The target is 4-oxalocrotonate tautomerase from Breoghania sp.: MPLLDVAIASDKIALPCNRIAKILTELTAQHLHKDPMRTAVTIRRIATQDWFIGAAALSQEQGSFSLRIAVSEGTNSPDEMAAYIDAVFAAMNTLAGPVHEVSYVIVEEVPFKQWGFGGLTQFARSAGRAA

The starting binder is a nanobody of 121 residues: QVQLVESGGRLVQTGGSLRLSCAASGDVSRIKSMGWFRQAPGKEREFVAAILWSVDLTYYADSVAGRFTISRDNAKNTVALQMNSLKPEDTAIYYCAALARTSSGRYEWYWGQGTQVTVSS

The two are predicted to dock like this:
């Protein structure tokens, strides 16, 4: 059920986007216990010259990424989120690396009534509605 | 600090097979992924295959998918690359690489010395 929004700036990306999306889906399933069939991933490629850290553009030798993942509030522990953030950083450093240390993973907890898929809130799907 | 030692590179015929091995020592508990890169003369180093430690997930460059298999032995802190159906374009120096956390919590890449693989036609 999570939504992943990924931006990548790297001249060293090892795999096509569909393979990166598959890896991120597996990490999300294993660390956050989310259903792969309900995990959506979007990937945007950004030129390294258009990505700035400390007001300096990335070099051709070091990339960066950001990941925003939306999950329902209260469905993951702090320890699960920490393990996920670590696992994603290690994976992206391998797939697109080396990556700058200042590459963000943001786990956005969203109230059940304020998001959903297929036109239904997560609240409607879980709290008395069939999924 | 992590030290990596590759072995197994040699001359083989087209269509042949070869197994590379990489032994990790030092701060091996800090390793988060291991894999193989290669560099042919006059080319940039390119990704071949890797294992992500946290989920034991393997993945491969398209150029080697279906022909190469990466595996690990956690008891010996080793990673192997089984290379089948070798082609002349697989000729390169193969480097073992590990991504590990330093004591400060930052990630660093560690590299082996490389092992030469030559595929003759």
């Amino acid at each position: 059920m999570p939504l992943l929004d990924v931006a990548i700036a790297s001249d060293k990306i090892a795999l096509p986007c569909n393979r990166i999306a598959k890896i991120l889906t597996e990490l999300t399933a294993q660390h956050l216990h989310k259903d792969p069939m309900r995990t959506a991933v979007t990937i945007r490629r950004i030129a390294t010259q258009d990505w700035f850290i400390g007001a300096a553009a990335l070099s051709q030798e070091q990339g960066s990424f950001s990941l925003r993942i939306a999950v329902s509030e209260g469905t993951n522990s702090p320890d699960e989120m920490a393990a996920y953030i670590d696992a994603v950083f290690a994976a992206m450093n391998t797939l697109a690396g080396p990556v700058h240390e200042v590459s963000y993973v943001i786990v956005e907890e969203v109230p059940f009534k304020q998001w959903g898929f297929g036109g239904l809130t997560q609240f409607a799907r879980s709290a008395g509605r069939a999924a | 600090q992590v030290q990596l030692v590759e072995s197994g590179g040699r001359l083989v015929q087209t269509g042949g097979s070869l197994r590379l091995s990489c032994a990790a020592s030092g701060d091996v508990s800090r390793i988060k992924s291991m894999g193989w890169f290669r560099q042919a003369p006059g080319k940039e180093r390119e990704f071949v295959a890797a294992i992500l430690w946290s989920v034991d997930l393997t993945y491969y460059a398209d150029s080697v998918a279906g022909r190469f298999t990466i595996s690990r032995d956690n008891a010996k802190n080793t990673v192997a690359l089984q290379m089948n159906s070798l082609k002349p374009e697989d000729t390169a120096i193969y480097y073992c690489a590990a991504l590990a956390r330093t004591s400060s919590g930052r990630y660093e890449w560690y590299w082996g010395q490389g092992t030469q693989v030559t595929v003759s036609s």

The site lies mainly on two helical stretches of the target, Arg19 to His31 and Asp86 to Leu95. Target residues Ile23, Leu27, Phe89, Ala90 and Leu95 offer nonpolar surface, while Lys12, Arg19, Glu26, Asp86 and Glu101 supply charges. The nanobody meets the site with all three CDR loops and part of its framework. Numbering runs sequentially along each chain, without an antibody scheme. All structures and binding outcomes here are computed predictions, not measurements.

Relative to the starting design, L57E, Y59W and L99F are predicted to disfavor complex formation. In CDR2, Leu57 rests against target Glu26, whereas Glu57 pairs with target Arg19 and Lys22 but brings a like charge near Glu26. Binder Tyr60 and Asp62 lose their hold on Arg19, and Trp59 gives up target Ile23. These costs may outweigh the new contact between Phe99 in CDR3 and target Phe89.

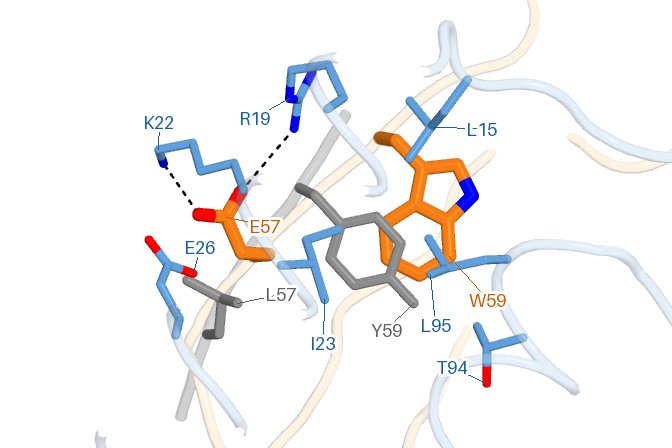
Y59W and L57E near target Arg19, Ile23 and Glu26, with old side chains gray, new ones orange and target residues blue. Throughout, dashed lines are the polar contacts of just the one model drawn; the text counts only contacts that most of the models share.

The mutant L57Y, L99G, R101E shows a large loss in predicted affinity. The model cannot place it reliably, so only the old contacts guide us. Gly99 removes a side chain that lay against target Ala90 and Asn93, and reversing the charge of binder Arg101 probably turns a salt bridge with target Asp86 into repulsion.

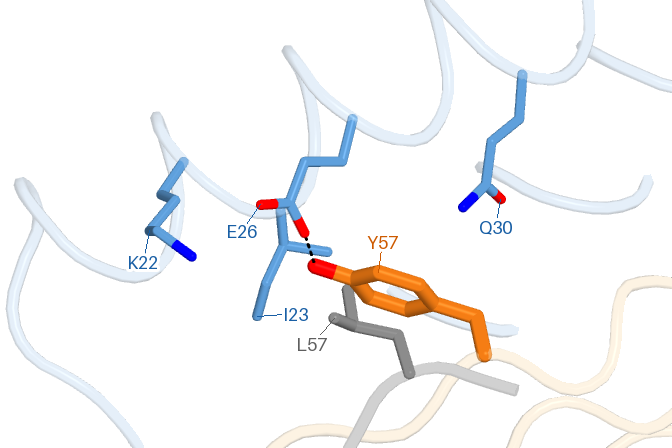
L57Y beside target Lys22, Ile23, Glu26 and Gln30.

The expected effect of S33L, L52S and Y107K is much weaker binding, again without a dependable structure. Originally, binder Ser33 hydrogen-bonds to target Thr94, Leu52 touches target Ala91, and Tyr107 covers target Phe89 and Ala90. Polar replacements at 52 and 107 plausibly suit those nonpolar partners poorly.

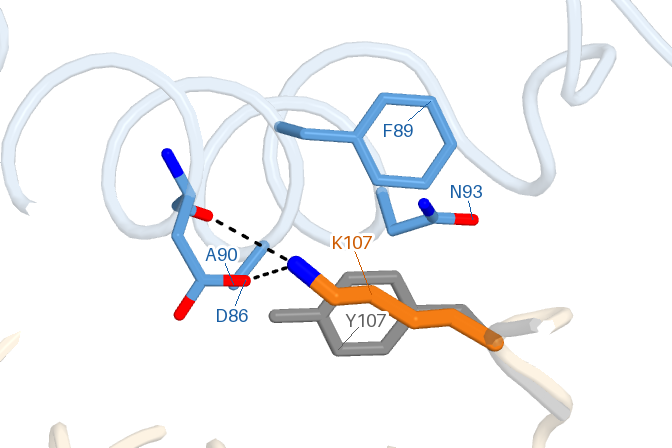
Y107K beside target Asp86, Phe89 and Ala90.

In CDR3, R101N, R106S and W109R seem to leave predicted complex formation about the same, so the starting design stays. Asn101 drops the salt bridge to target Asp86, Ser106 holds target Glu101 by a hydrogen bond instead of a salt bridge, and Arg109 still hydrogen-bonds to target Asn93. Neither bridge appears essential.

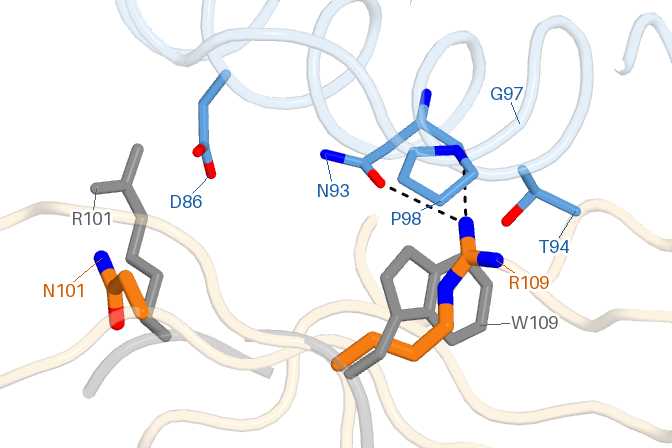
W109R and R101N with target Asp86, Asn93 and Thr94.

For L52Y, L99F and Y107F, the computed result is a large loss in affinity. Tyr52 meets target Ala87 and Ala90 instead of Ala91. Phe99 adds target Phe89, while Phe107 keeps only that residue, losing target Asp86 and Ala90. The bulkier rings at 52 and 99 may crowd this helix.

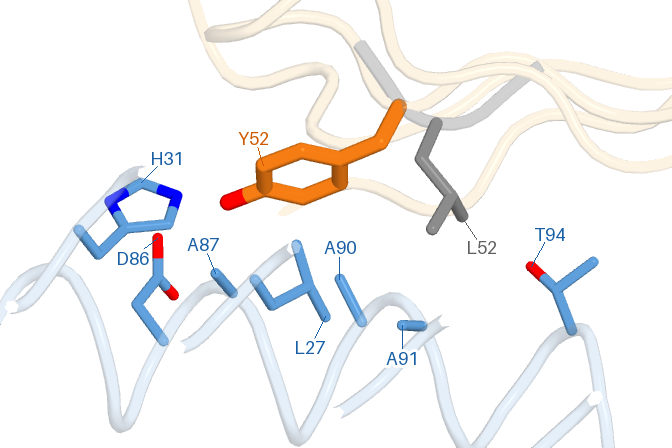
L52Y among target Leu27, Ala87, Ala90 and Ala91.

With L52K, V55L and Y59H, binding is expected to get far weaker. No trustworthy arrangement emerges, but all three CDR2 positions originally make packing contacts, with Tyr59 spanning target Leu15, Ile23, Thr94 and Leu95. A charge at 52 and a smaller polar ring at 59 probably fit such surfaces badly.

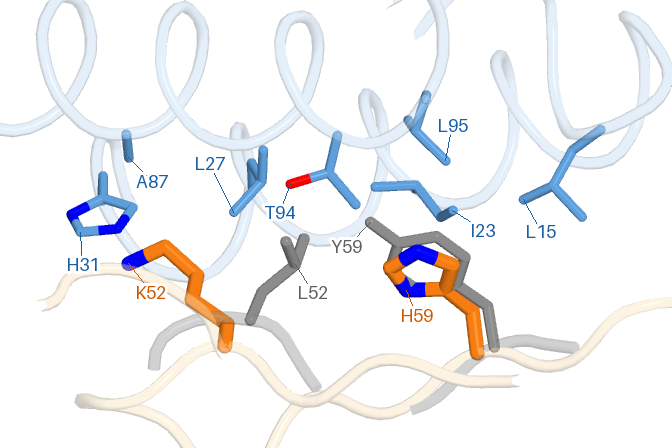
Y59H and L52K with target Ile23, Leu27 and Leu95.

Relative to the starting design, S33L, Y107F and E108K are predicted to favor complex formation, and all three are carried forward. Leu33 in CDR1 replaces a hydrogen bond to target Thr94 with packing, plausibly helped by threonine's methyl group. Binder Phe47 and Tyr59 also gain interactions with Thr94, although Trp109 loses its hydrogen bond to target Asn93. Phe107 gives up its bond to target Asp86 but still covers Phe89 and Ala90, and Lys108 has no steady partner. S33L and Y107F each appeared in a losing mutant, which shows why a group's outcome cannot be assigned to every member.

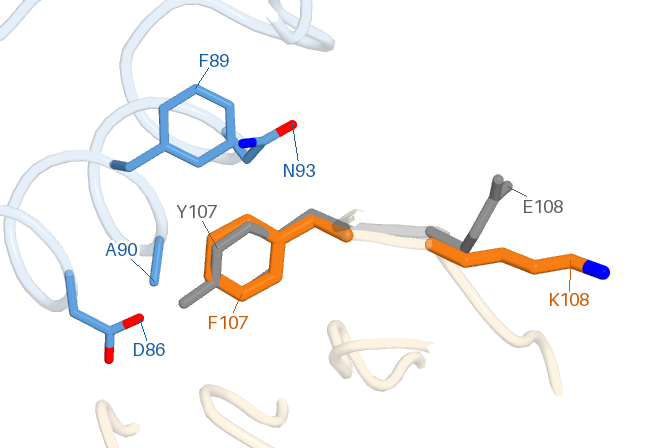
Y107F and E108K with target Asp86, Phe89 and Ala90.

Built on this new design, L33K, L99K and W109M give a large drop in predicted affinity, and the complex is too uncertain to interpret. The replaced side chains together cover target Ala90, Asn93 and Thr94, an uncharged patch where burying two lysines would probably be costly.

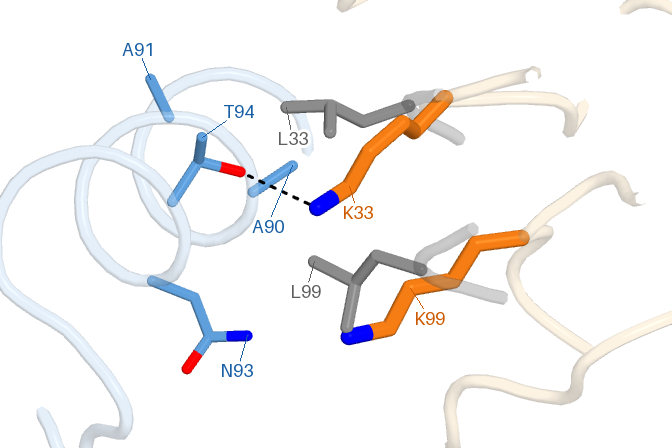
L33K and L99K near target Ala90, Asn93 and Thr94.

The predicted effect of V28T, K32R and A100V is stronger binding, making this the best design so far. Arg32 in CDR1 keeps the packing and salt bridge that lysine made with target Asp86. Binder positions 28 and 100 have no lasting target contact before or after, so the contacts do not explain the gain.

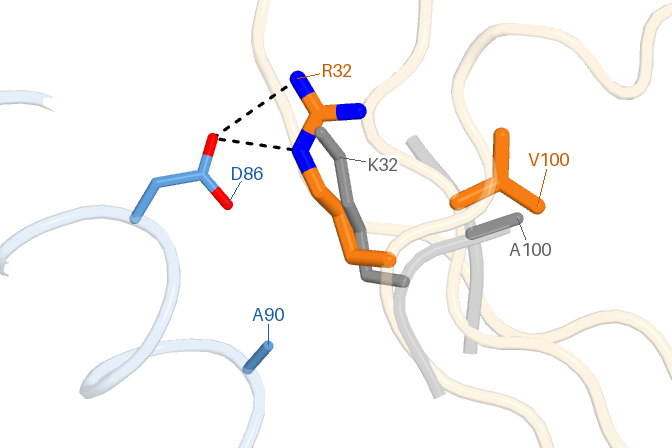
K32R and A100V with target Asp86 and Ala90.

Compared with that design, L33N, S54L and Y59M disfavor the modelled complex. Asn33 hydrogen-bonds to target Thr94 and the Ala90 backbone, but Leu54 loses serine's bond to target His31. Met59 preserves tyrosine's packing without its bond to Thr94. The two lost CDR2 hydrogen bonds may account for the decline.

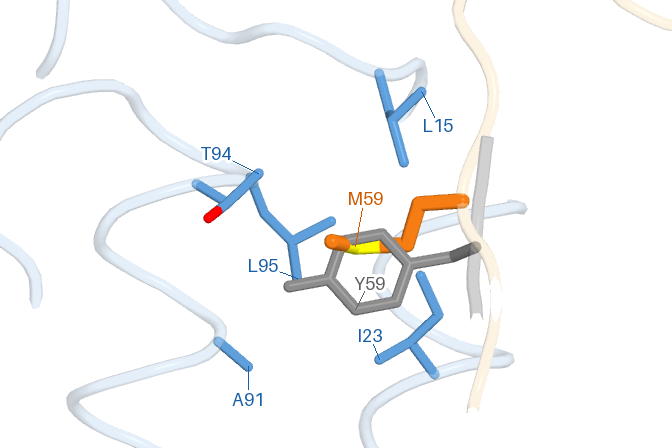
Y59M beside target Ile23, Thr94 and Leu95.

The mutant W53F, R101K, S103R shows a gain in predicted affinity and becomes the best design so far. Lys101 retains the salt bridge to target Asp86, and binder positions 53 and 103 still lack steady partners. Elsewhere, framework Phe47 gains contact with target Leu15, and framework Asp62 with target Pro16, so the benefit may come indirectly from how the nanobody sits.

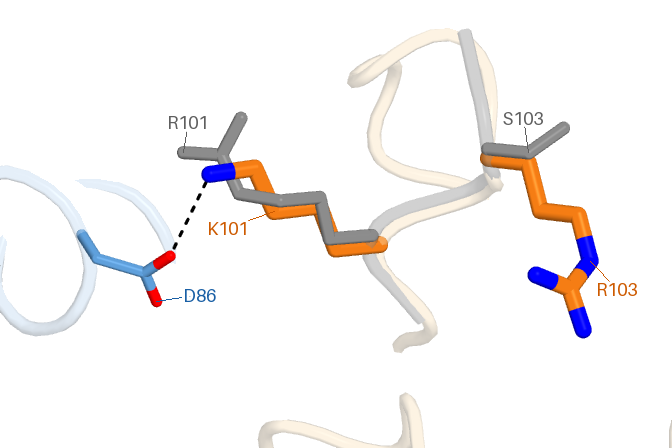
R101K and S103R with target Asp86.

With L57R, Y59M and R106F, binding is expected to become much weaker. Arg57 forms a salt bridge with target Glu26, but leaves Leu27 and approaches the target's positive Lys22. Met59 loses target Ile23 and the Thr94 hydrogen bond, and Phe106 cannot pair by charge with target Glu101. Framework contacts with target Ala14, Leu15 and Pro16 also vanish. One new salt bridge seems poor compensation.

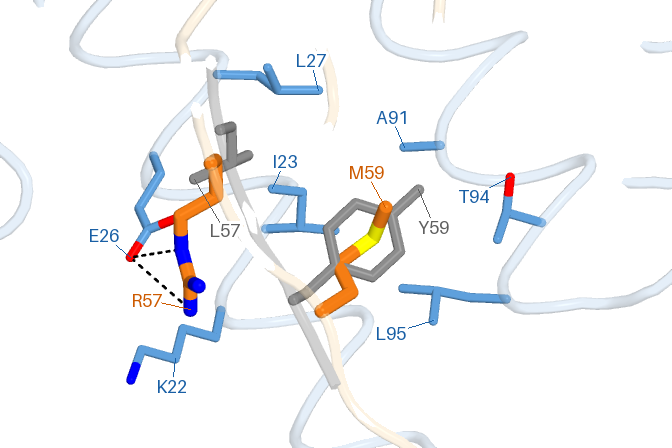
Y59M and L57R near target Lys22, Ile23, Glu26 and Thr94.

Relative to the best design so far, L52Y, R106K and W109N are predicted to strongly disfavor complex formation. Leu52 now lies against target Leu27, whereas Tyr52 meets target Ala87. Asn109 only grazes target Asn93, and binder positions 33, 59 and 109 each lose an interaction with target Thr94. Since Lys106 keeps its salt bridge, disturbed packing is the likelier cause.

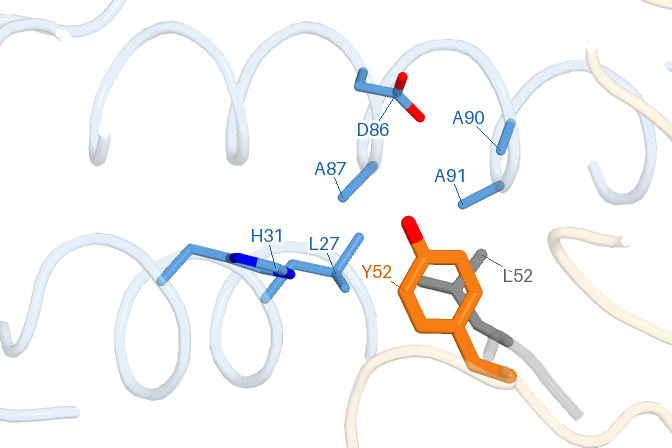
L52Y beside target Leu27, His31 and Ala87.

The combination R32L, L99F, F107M brings a loss in computed affinity. Leu32 trades the salt bridge with target Asp86 for contact with Ala90. Phe99 again reaches target Phe89, but Met107 no longer covers Ala90. The missing charge pair and fewer framework contacts may both contribute.

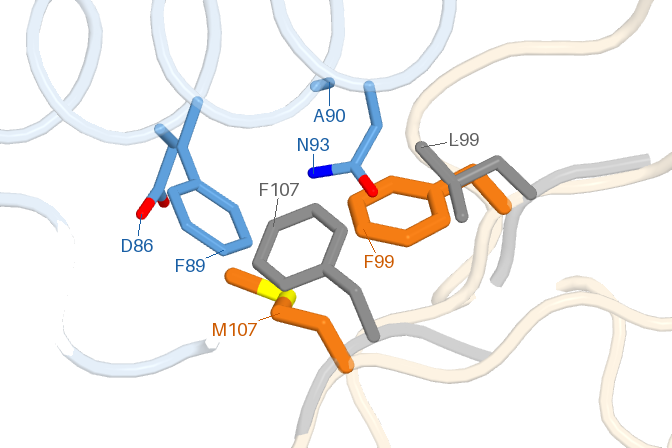
L99F and F107M near target Phe89, Ala90 and Asn93.

The expected effect of L33V, A50Y and L52V is weaker binding. Val33 adds target Ala90, but the shorter Val52 scarcely reaches target Leu27. Tyr50 settles against target Thr94, which alanine only brushed, while binder Phe47 loses that contact. The new ring may simply displace existing packing.

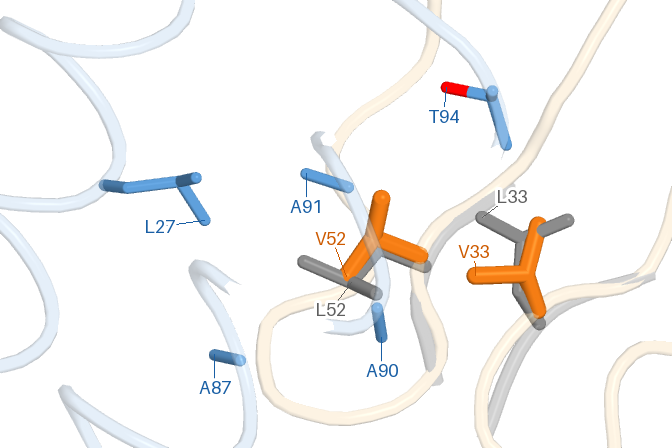
L33V and L52V with target Leu27, Ala90 and Thr94.

Together, V55F, Y59E and L99G are predicted to disfavor complex formation heavily. Phe55 keeps valine's contacts with target Gln30 and His31. Glu59 gains a salt bridge to target Arg19 but abandons Thr94, and Gly99 loses target Ala90 and Asn93. Binder Leu33 and Phe47 shed contacts too, suggesting that packing matters more here than an added charge pair.

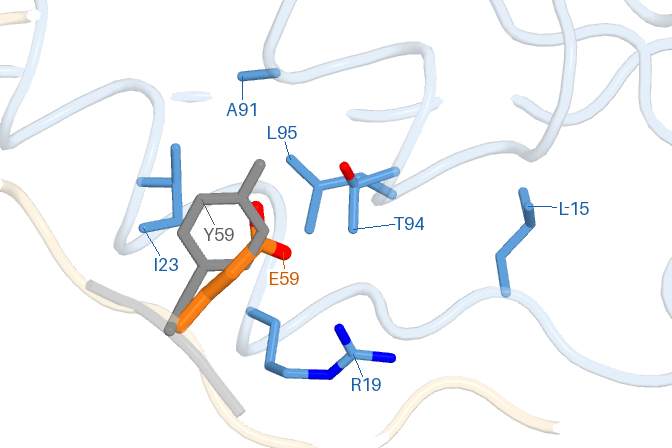
Y59E among target Arg19, Ile23, Thr94 and Leu95.

The mutant R106Y, F107R, W109Q shows a large loss in modelled affinity. Tyr106 touches target Glu101 without a salt bridge. Arg107 pairs with target Asp86 but leaves Ala90, and Gln109 hydrogen-bonds to target Asn93 but leaves Thr94. The polar contacts apparently cannot replace two aromatic rings lying on the helix.

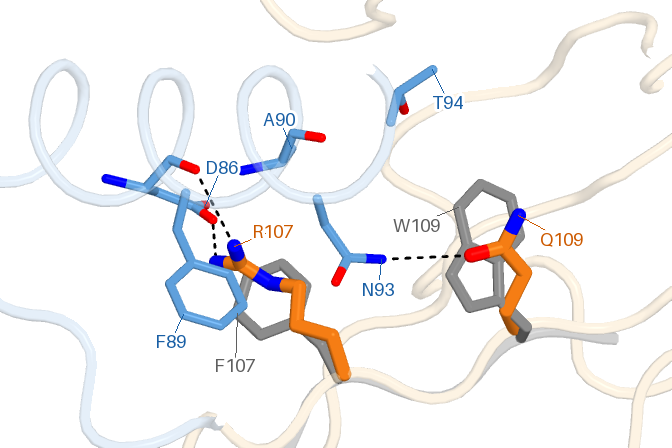
F107R and W109Q near target Asp86, Ala90, Asn93 and Thr94.

With L99I, R106K and F107R, predicted binding gets much weaker. Ile99 keeps leucine's partners, but Lys106 this time makes no salt bridge to target Glu101, and Arg107 again exchanges target Ala90 for Asp86. The framework also loses its packing on target Ala14 to Pro16, hinting that changes in CDR3 can shift the whole binder.

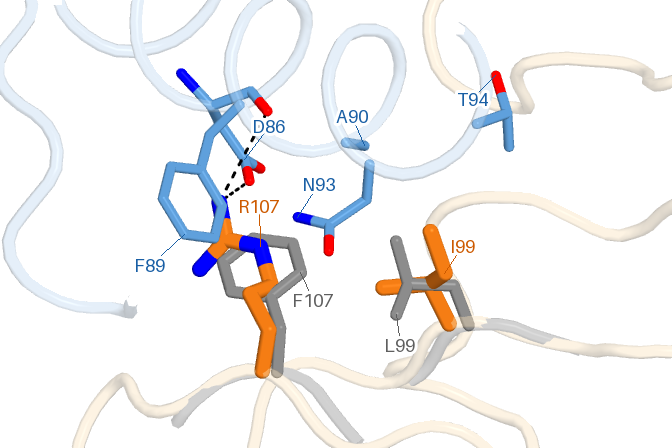
F107R and L99I with target Asp86, Phe89, Ala90 and Asn93.

The best design overall carries V28T, K32R, S33L, W53F, A100V, R101K, S103R, Y107F and E108K, and is predicted to bind far better than the starting nanobody.

Its sequence is: QVQLVESGGRLVQTGGSLRLSCAASGDTSRIRLMGWFRQAPGKEREFVAAILFSVDLTYYADSVAGRFTISRDNAKNTVALQMNSLKPEDTAIYYCAALVKTRSGRFKWYWGQGTQVTVSS

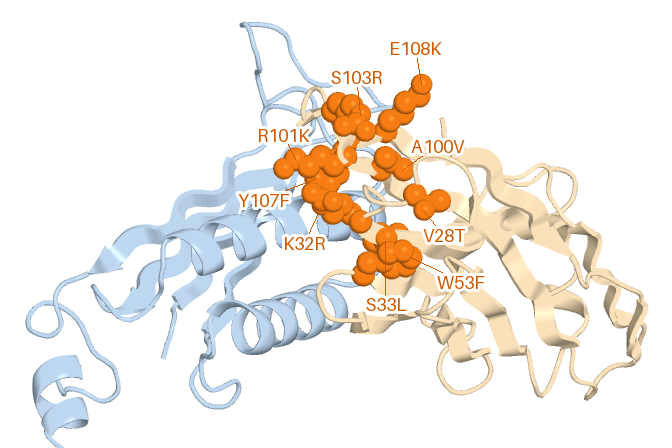
The final complex, with the target pale blue, the binder pale orange and side chains that differ from the start as orange spheres.

The predictions favor a binder that covers the target's two helices with nonpolar side chains of the right size, though substitutions always came in threes and each preference is an inference. In CDR2, this means Leu52 and Leu57 against target Leu27, and Tyr59 on target Ile23 and Leu95 with a hydrogen bond to Thr94. Binder Leu33, Phe47 and Trp109 gather around that same threonine, while Leu99 and Phe107 share target Ala90.

Around this core, the favored design keeps positive residues at 32 and 101 for target Asp86, Arg106 for target Glu101 and Ser54 for target His31. Framework Glu44 and Asp62 pair with target Lys12 and Arg19. The CDR3 salt bridges look negotiable, since one mutant loses both with little change.

The predictions argue against changing binder positions 52, 57, 59 or 99, since every mutant that does so fares worse. They also discourage a charge at 107, and more generally any new salt bridge gained at the expense of packing on the helices.